The binder covers a patch of its target, a PqqD family protein from Microbacterium, made up of a beta strand, a nearby helix and the loop leading into that helix. The binder is a nanobody, numbered sequentially along its chain. All structures and outcomes here are computed predictions, and real binding may differ.

Target sequence: MSSRYAIAPEVAWVDGTDGGRAQSIAYIARLDTAQLFELKDAAWLIWVLLDEGIDTADALRTEVDTLDAVVDFGPDGIEGFLSALEQTGLLVAA

Starting nanobody: QVQLVESGGGLVQPGGSLRLSCAASGFTSSGGTSGWFRQDPGKEREFVAALEFNDIVTAYADSVKGRFTISRDNAKNTLYLQMNNPKPEDTAVYYCARSDRQSLDLDEGKFDYWGQGTQVTVSS

This is the structural model for those sequences.
Amino acid sequence: MSSRYAIAPEVAWVDGTDGGRAQSIAYIARLDTAQLFELKDAAWLIWVLLDEGIDTADALRTEVDTLDAVVDFGPDGIEGFLSALEQTGLLVAA
Amino acid sequence: QVQLVESGGGLVQPGGSLRLSCAASGFTSSGGTSGWFRQDPGKEREFVAALEFNDIVTAYADSVKGRFTISRDNAKNTLYLQMNNPKPEDTAVYYCARSDRQSLDLDEGKFDYWGQGTQVTVSS
């Protein structure tokens, strides 16, 4: 059964493309630890899609695969990336 | 032989800038997490900044937000920390660290390789 994810309630973030900026970067603050993250390019896209409610690795992979670019999340792929976001407290299981 | 060697430390005036370098050698892959930590004598080592997931994720401690920038030159296998507008509280020994695991965990215990450190002193 594929895991479902949601952006954690204690996370605040800003889309770097808002307000006319042309930067594919999500600026994320974990409010309970004061840790700050910048998710760029493919990582930004995954985050934006999560905010829009696309919440499984399979659905997210489908969206990313429509891009005409190679995306490398390392040996554990997008599932590993999502799991790491959950373990760090940026995502929660939905 | 796996090695991380920091350089570029020294004395800097408040409001100035300094760039630290960390040369990496002996690694067989470019994956994993690379980062900077710092430590005052008698205190625990403190996270500063990291690059993760083939550099598409960047993390910073809130205390350096907007002042420090982490980057990497993959051709030189060198990690950088650009320190702009340093403050006296940034005085510390700065350590380069690396983990072979792809993880967003920023705890120092998750990093497998460490350099010897480079002293940064911000004058008053």

Each trial swaps binder residues in the parent sequence, the best design so far. The starting design has no reliably predicted placement on the target.

## Trial 1: D55Y and L106P

Q: What do D55Y in CDR2 and L106P in CDR3 do?

A: The pair ranks lower. Neither parent nor variant docks convincingly, so contacts cannot explain why.

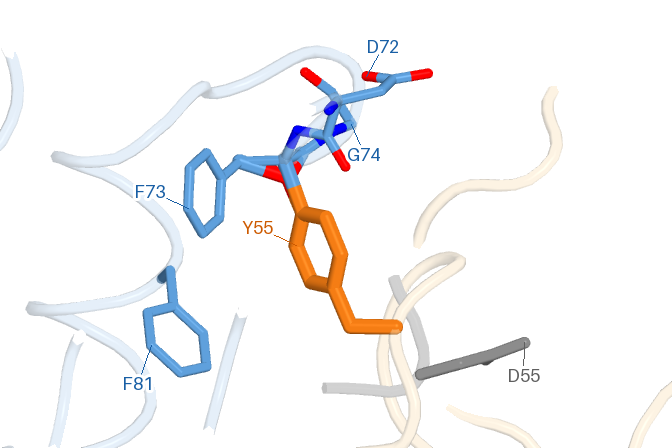
D55Y near target Asp72, Phe73 and Phe81, with the old binder laid onto the new pose (old side chain gray, new orange, target blue). Dashes in these pictures mark polar contacts in a single prediction; only those that persist from model to model count as bonds in the text.

## Trial 2: L104I

Q: Does L104I, which moves a side-chain branch in CDR3, matter?

A: It is predicted to be neutral. The placement stays uncertain and the parent is kept.

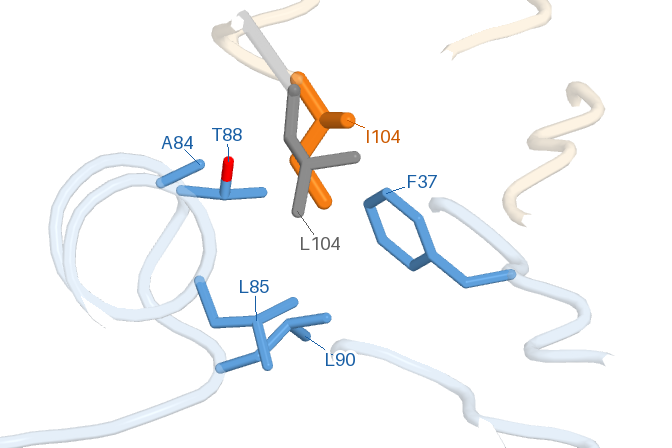
L104I near target Phe37, Ala84 and Thr88.

## Trial 3: F53Y and I56G

Q: How do F53Y and I56G fare in CDR2?

A: They come out behind in the prediction. One adds a hydroxyl and the other removes a side chain, but there is no dependable pose to interpret.

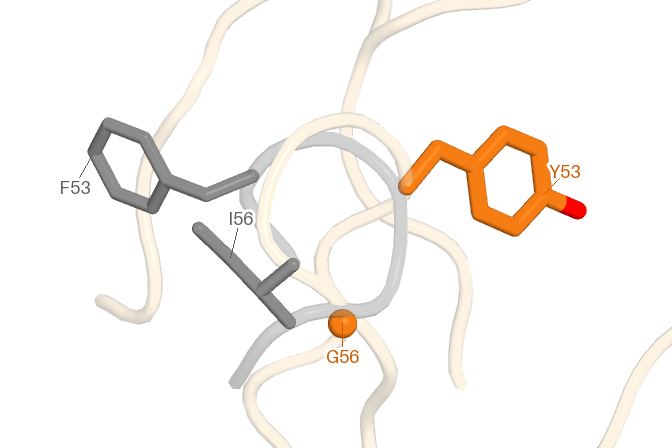
F53Y and I56G, old binder laid onto the new pose, with no target residue close enough to draw.

## Trial 4: I56G

Q: What about I56G alone?

A: It also ranks worse, so it could account for the previous result. Glycine may loosen the loop or remove useful hydrophobic bulk, though the pose remains uncertain.

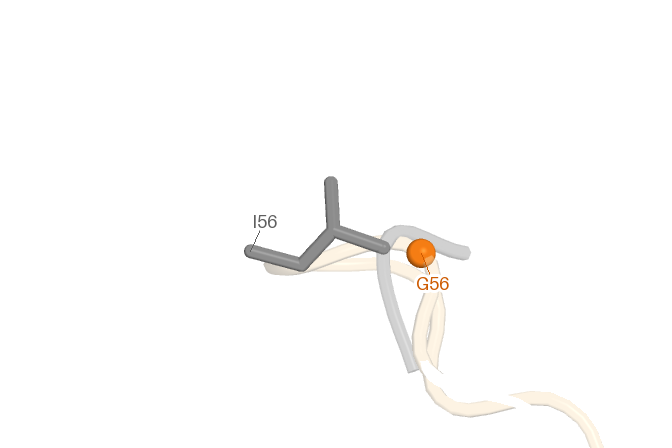
I56G, old binder laid onto the new pose, with no target residue close enough to draw.

## Trial 5: S103T and L104V

Q: What happens with S103T and L104V in CDR3?

A: The pair ranks higher and joins the parent sequence. A credible pose appears, with Thr103 against the target's Ala84 and Val104 grazing its Thr88. Both new residues branch close to the backbone and may steady the loop beside the helix, but their effects cannot be separated.

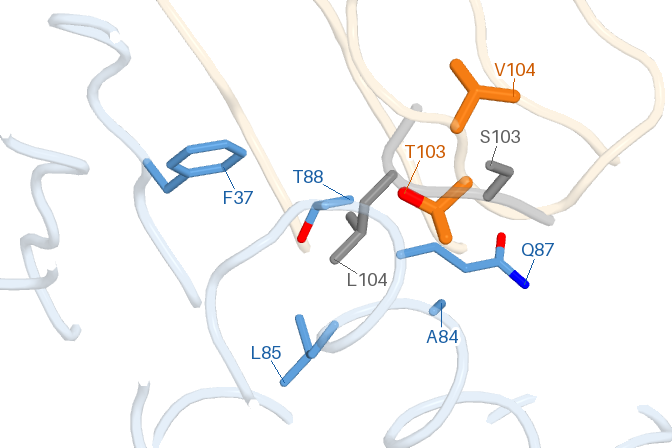
S103T and L104V near target Ala84, Gln87 and Thr88.

## Trial 6: V57I

Q: How much does the extra carbon of V57I change in CDR2?

A: The design ranks far higher, and the swap is kept. Val57 touched only the target's Leu39, whereas Ile57 also reaches Phe37, Phe81, Ala84 and Leu85, apparently filling a hydrophobic hollow between strand and helix.

Other contacts shift too. Binder Ile56 gives up a backbone hydrogen bond to target Lys40 and contact with Ala43, and settles on Phe81. Binder Phe53 gains target Gly80, and binder Gln102 hydrogen-bonds to target Asp76.

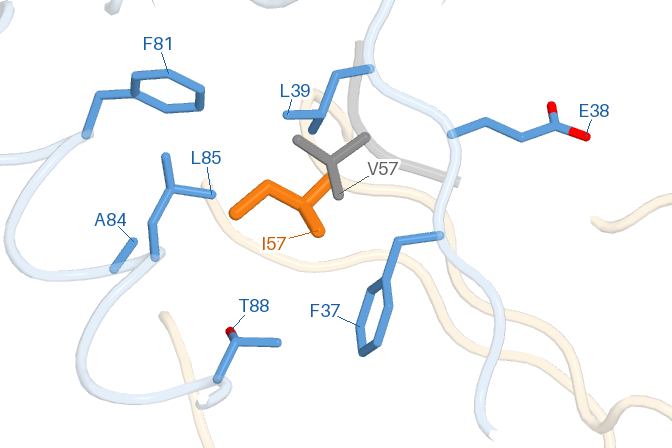
V57I among target Phe37, Leu39, Phe81 and Leu85.

## Trial 7: F53W

Q: What does the larger ring of F53W do in CDR2?

A: It is predicted to be strongly harmful. Phe53 lay against the target's Phe73, Gly80, Phe81 and Ala84, and with tryptophan the pose becomes unreliable. Small glycine and alanine residues let a ring lie close to a helix, and the bigger ring may not fit.

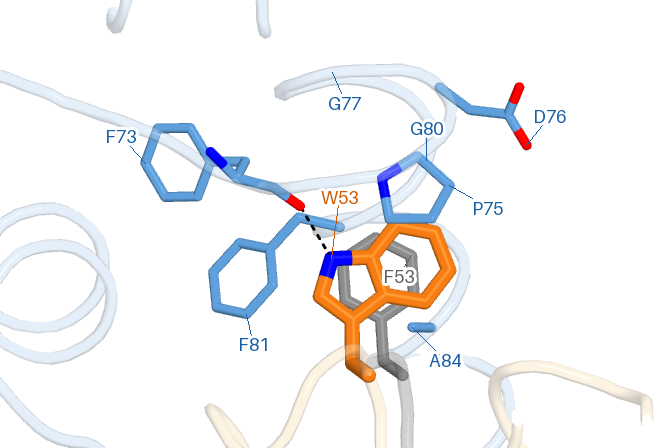
F53W near target Phe73, Gly80, Phe81 and Ala84.

## Trial 8: I57V and L106Y

Q: How does I57V in CDR2 fare alongside L106Y in CDR3?

A: The pair ranks far worse, with no clear docking. Restoring valine undoes the earlier gain in the hollow, while tyrosine replaces a leucine that rested on target Gln35 and Phe37. Tyrosine's own effect is unknown.

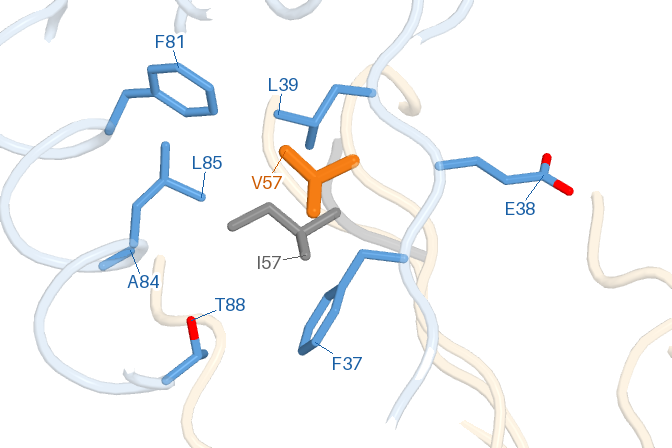
I57V among target Phe37, Leu39, Phe81 and Leu85.

## Trial 9: L106H

Q: What follows from L106H alone?

A: The variant comes out far behind in the prediction and loses its defined pose. Histidine's flat, polar ring is probably a poor substitute for leucine against target Gln35 and Phe37.

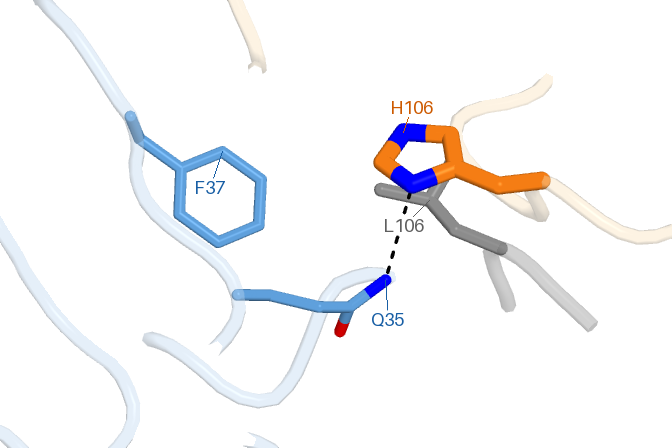
L106H beside target Gln35 and Phe37.

## Trial 10: L106Q

Q: And the flexible amide of L106Q?

A: It ranks far lower, although a pose survives. Gln106 keeps target Gln35 but loses Phe37, as does binder Ile57. Binder Asp62 loses its backbone hydrogen bond to target Ala34, and binder Thr103 leaves target Gln87. Leucine's nonpolar tip seems to support packing well beyond its own position.

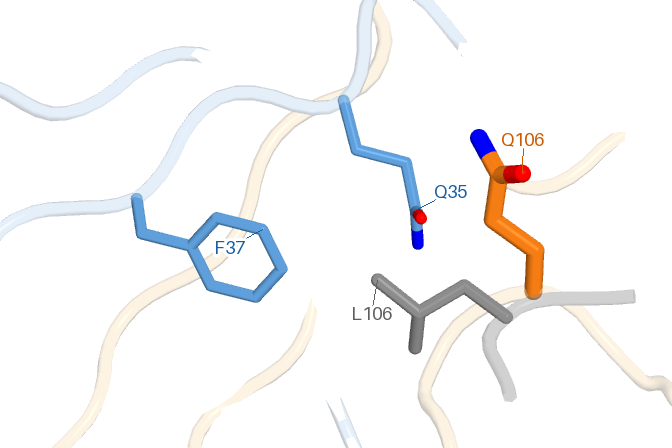
L106Q beside target Gln35 and Phe37.

## Trial 11: Q102Y and V104P

Q: What do Q102Y and V104P do to CDR3?

A: Together they are predicted to be strongly deleterious, leaving no trustworthy pose. Gln102 had hydrogen-bonded to target Asp76, and Val104 brushed target Gln87. Losing that bond or constraining the backbone with proline could be responsible.

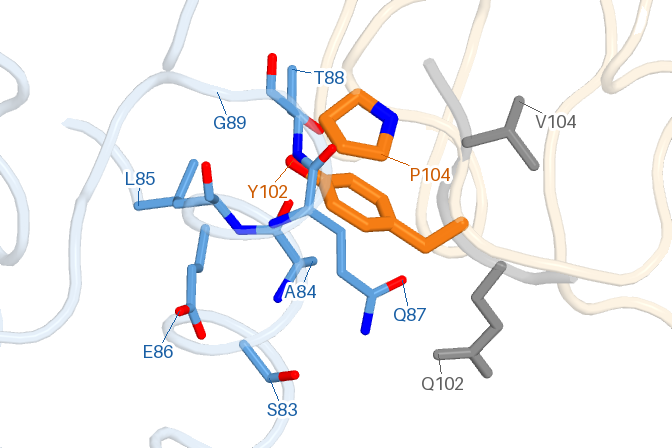
Q102Y and V104P near target Ala84, Gln87 and Thr88, with the variant laid onto the earlier pose.

## Trial 12: T103D

Q: How is a negative charge, T103D, received in CDR3?

A: It ranks far worse, and the placement becomes uncertain. Thr103 nestled against target Ala84, Gln87 and Thr88. Aspartate lacks threonine's methyl group and would find no positive partner among these residues.

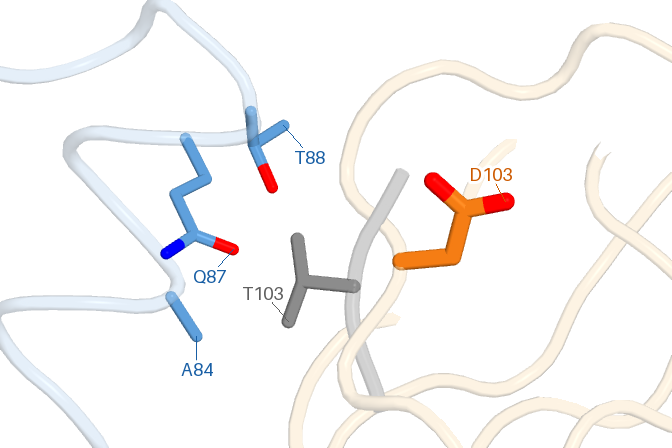
T103D near target Ala84, Gln87 and Thr88.

## Trial 13: R101E and D105P

Q: What comes of R101E and D105P in CDR3?

A: The pair ranks better and is carried forward. Position 101 has no consistent target contact before or after. Asp105's salt bridge with target Arg30 gives way to a light touch of Pro105 on Gln87, while binder Leu106 gains a backbone hydrogen bond to target Gln35. Proline may set the loop's shape, but the charge reversal could also contribute.

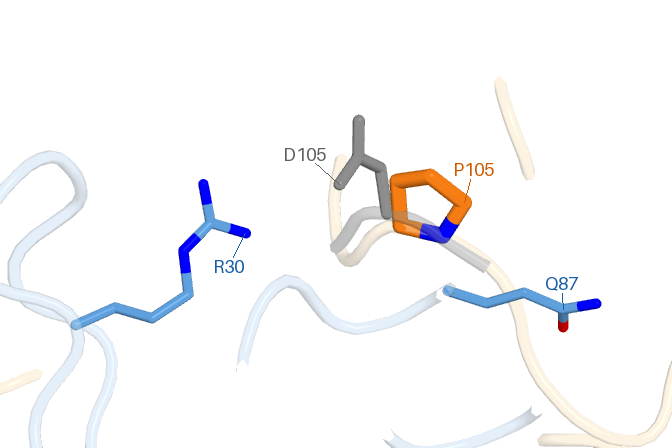
D105P with target Arg30 and Gln87.

## Trial 14: N54Y

Q: What is the effect of N54Y in CDR2?

A: It is predicted to be beneficial and enters the parent sequence. Asn54 only skimmed target Phe73 and Gly74, whereas Tyr54 lies against Pro75 and Asp76 and hydrogen-bonds to Asp76. Offering both a ring and a hydroxyl probably suits this loop, even though binder Phe53 loses contact with Phe73.

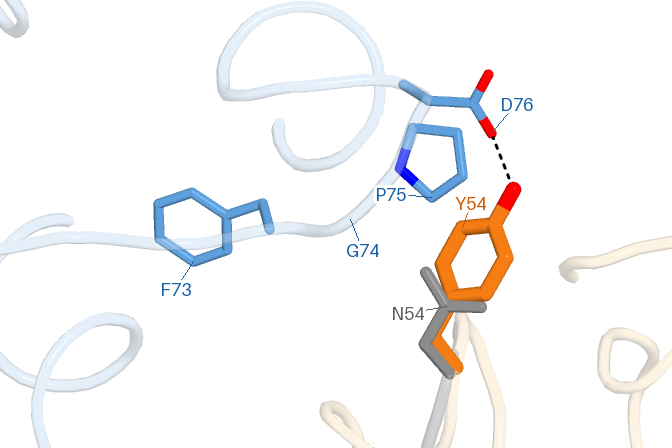
N54Y beside target Phe73, Gly74, Pro75 and Asp76.

## Trial 15: F53L and T58Y

Q: How do F53L and T58Y fare in CDR2?

A: They rank far lower, without a reliable pose. Phe53 covered target Asp76, Gly80, Phe81 and Ala84, which leucine may do less well. Thr58 bonded to target Glu38 through its backbone, so any harm from tyrosine is probably indirect.

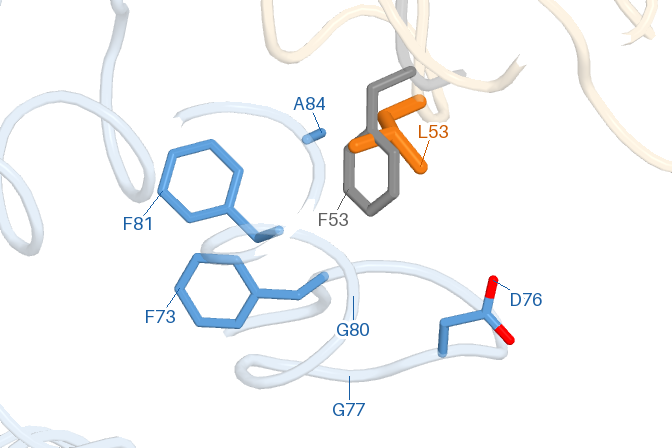
F53L near target Asp76, Gly80, Phe81 and Ala84.

## Trial 16: Y54R and L106R

Q: What happens with two arginines, Y54R in CDR2 and L106R in CDR3?

A: The prediction puts them far behind, with no settled placement. Arginine could in principle pair with target Asp76, but the swaps remove both the ring on Pro75 and the leucine on Phe37. Either loss may matter.

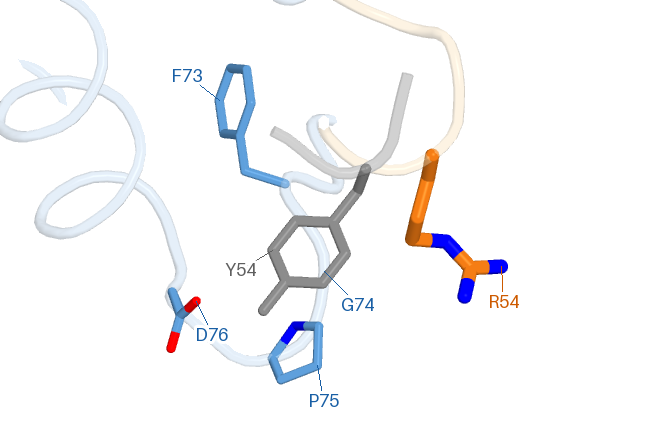
Y54R near target Pro75 and Asp76, with the variant laid onto the earlier pose.

## Trial 17: F53L and I57F

Q: What if F53L and I57F move the ring along CDR2?

A: The design ranks far worse and no longer docks convincingly. Position 53 loses its flat face against the helix, and phenylalanine may crowd the space Ile57 filled among target Phe37, Leu39, Phe81 and Leu85. Neither swap is tested alone.

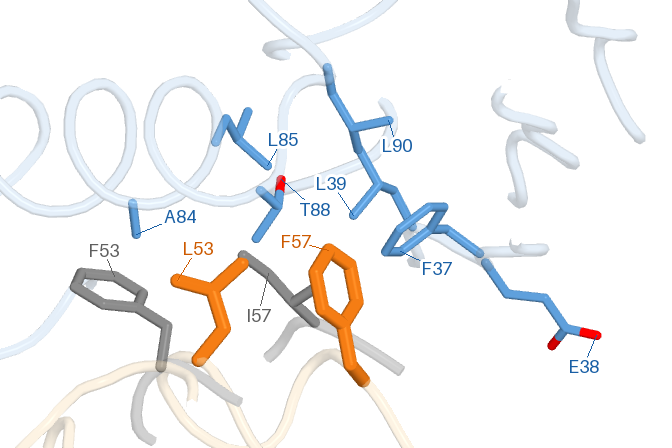
F53L and I57F near target Phe37, Leu39, Ala84 and Leu85.

## What the target wants

The best design comes from trial 14 and carries N54Y, V57I, R101E, S103T, L104V and D105P. It ranks far above the start, with a confidently predicted interface.

Final nanobody: QVQLVESGGGLVQPGGSLRLSCAASGFTSSGGTSGWFRQDPGKEREFVAALEFYDIITAYADSVKGRFTISRDNAKNTLYLQMNNPKPEDTAVYYCARSDEQTVPLDEGKFDYWGQGTQVTVSS

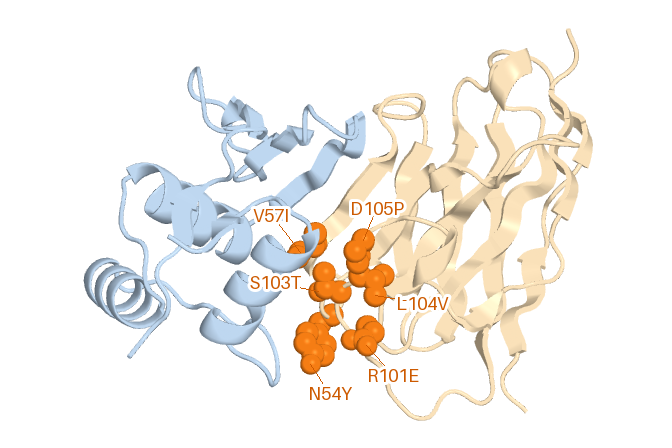
The final complex, target pale blue and binder pale orange, with side chains that differ from the start as orange spheres.

The predictions favor a closely fitted hydrophobic center: binder Ile57 between strand and helix, Phe53 over target Gly80 and Ala84, Ile56 on target Phe73 and Phe81, and Leu106 on target Gln35 and Phe37. At the edges, they favor a hydrogen-bonding ring at binder position 54 and a small, uncharged threonine at 103.

Binder Thr58, Tyr60 and Asp62 form backbone hydrogen bonds with target Glu38, Leu36 and Ala34, respectively, and binder Phe47, Ala59 and Lys65 add packing along that strand. The predictions argue against tryptophan at binder position 53, glycine at 56, the shorter valine at 57, aspartate at 103 and polar replacements at 106.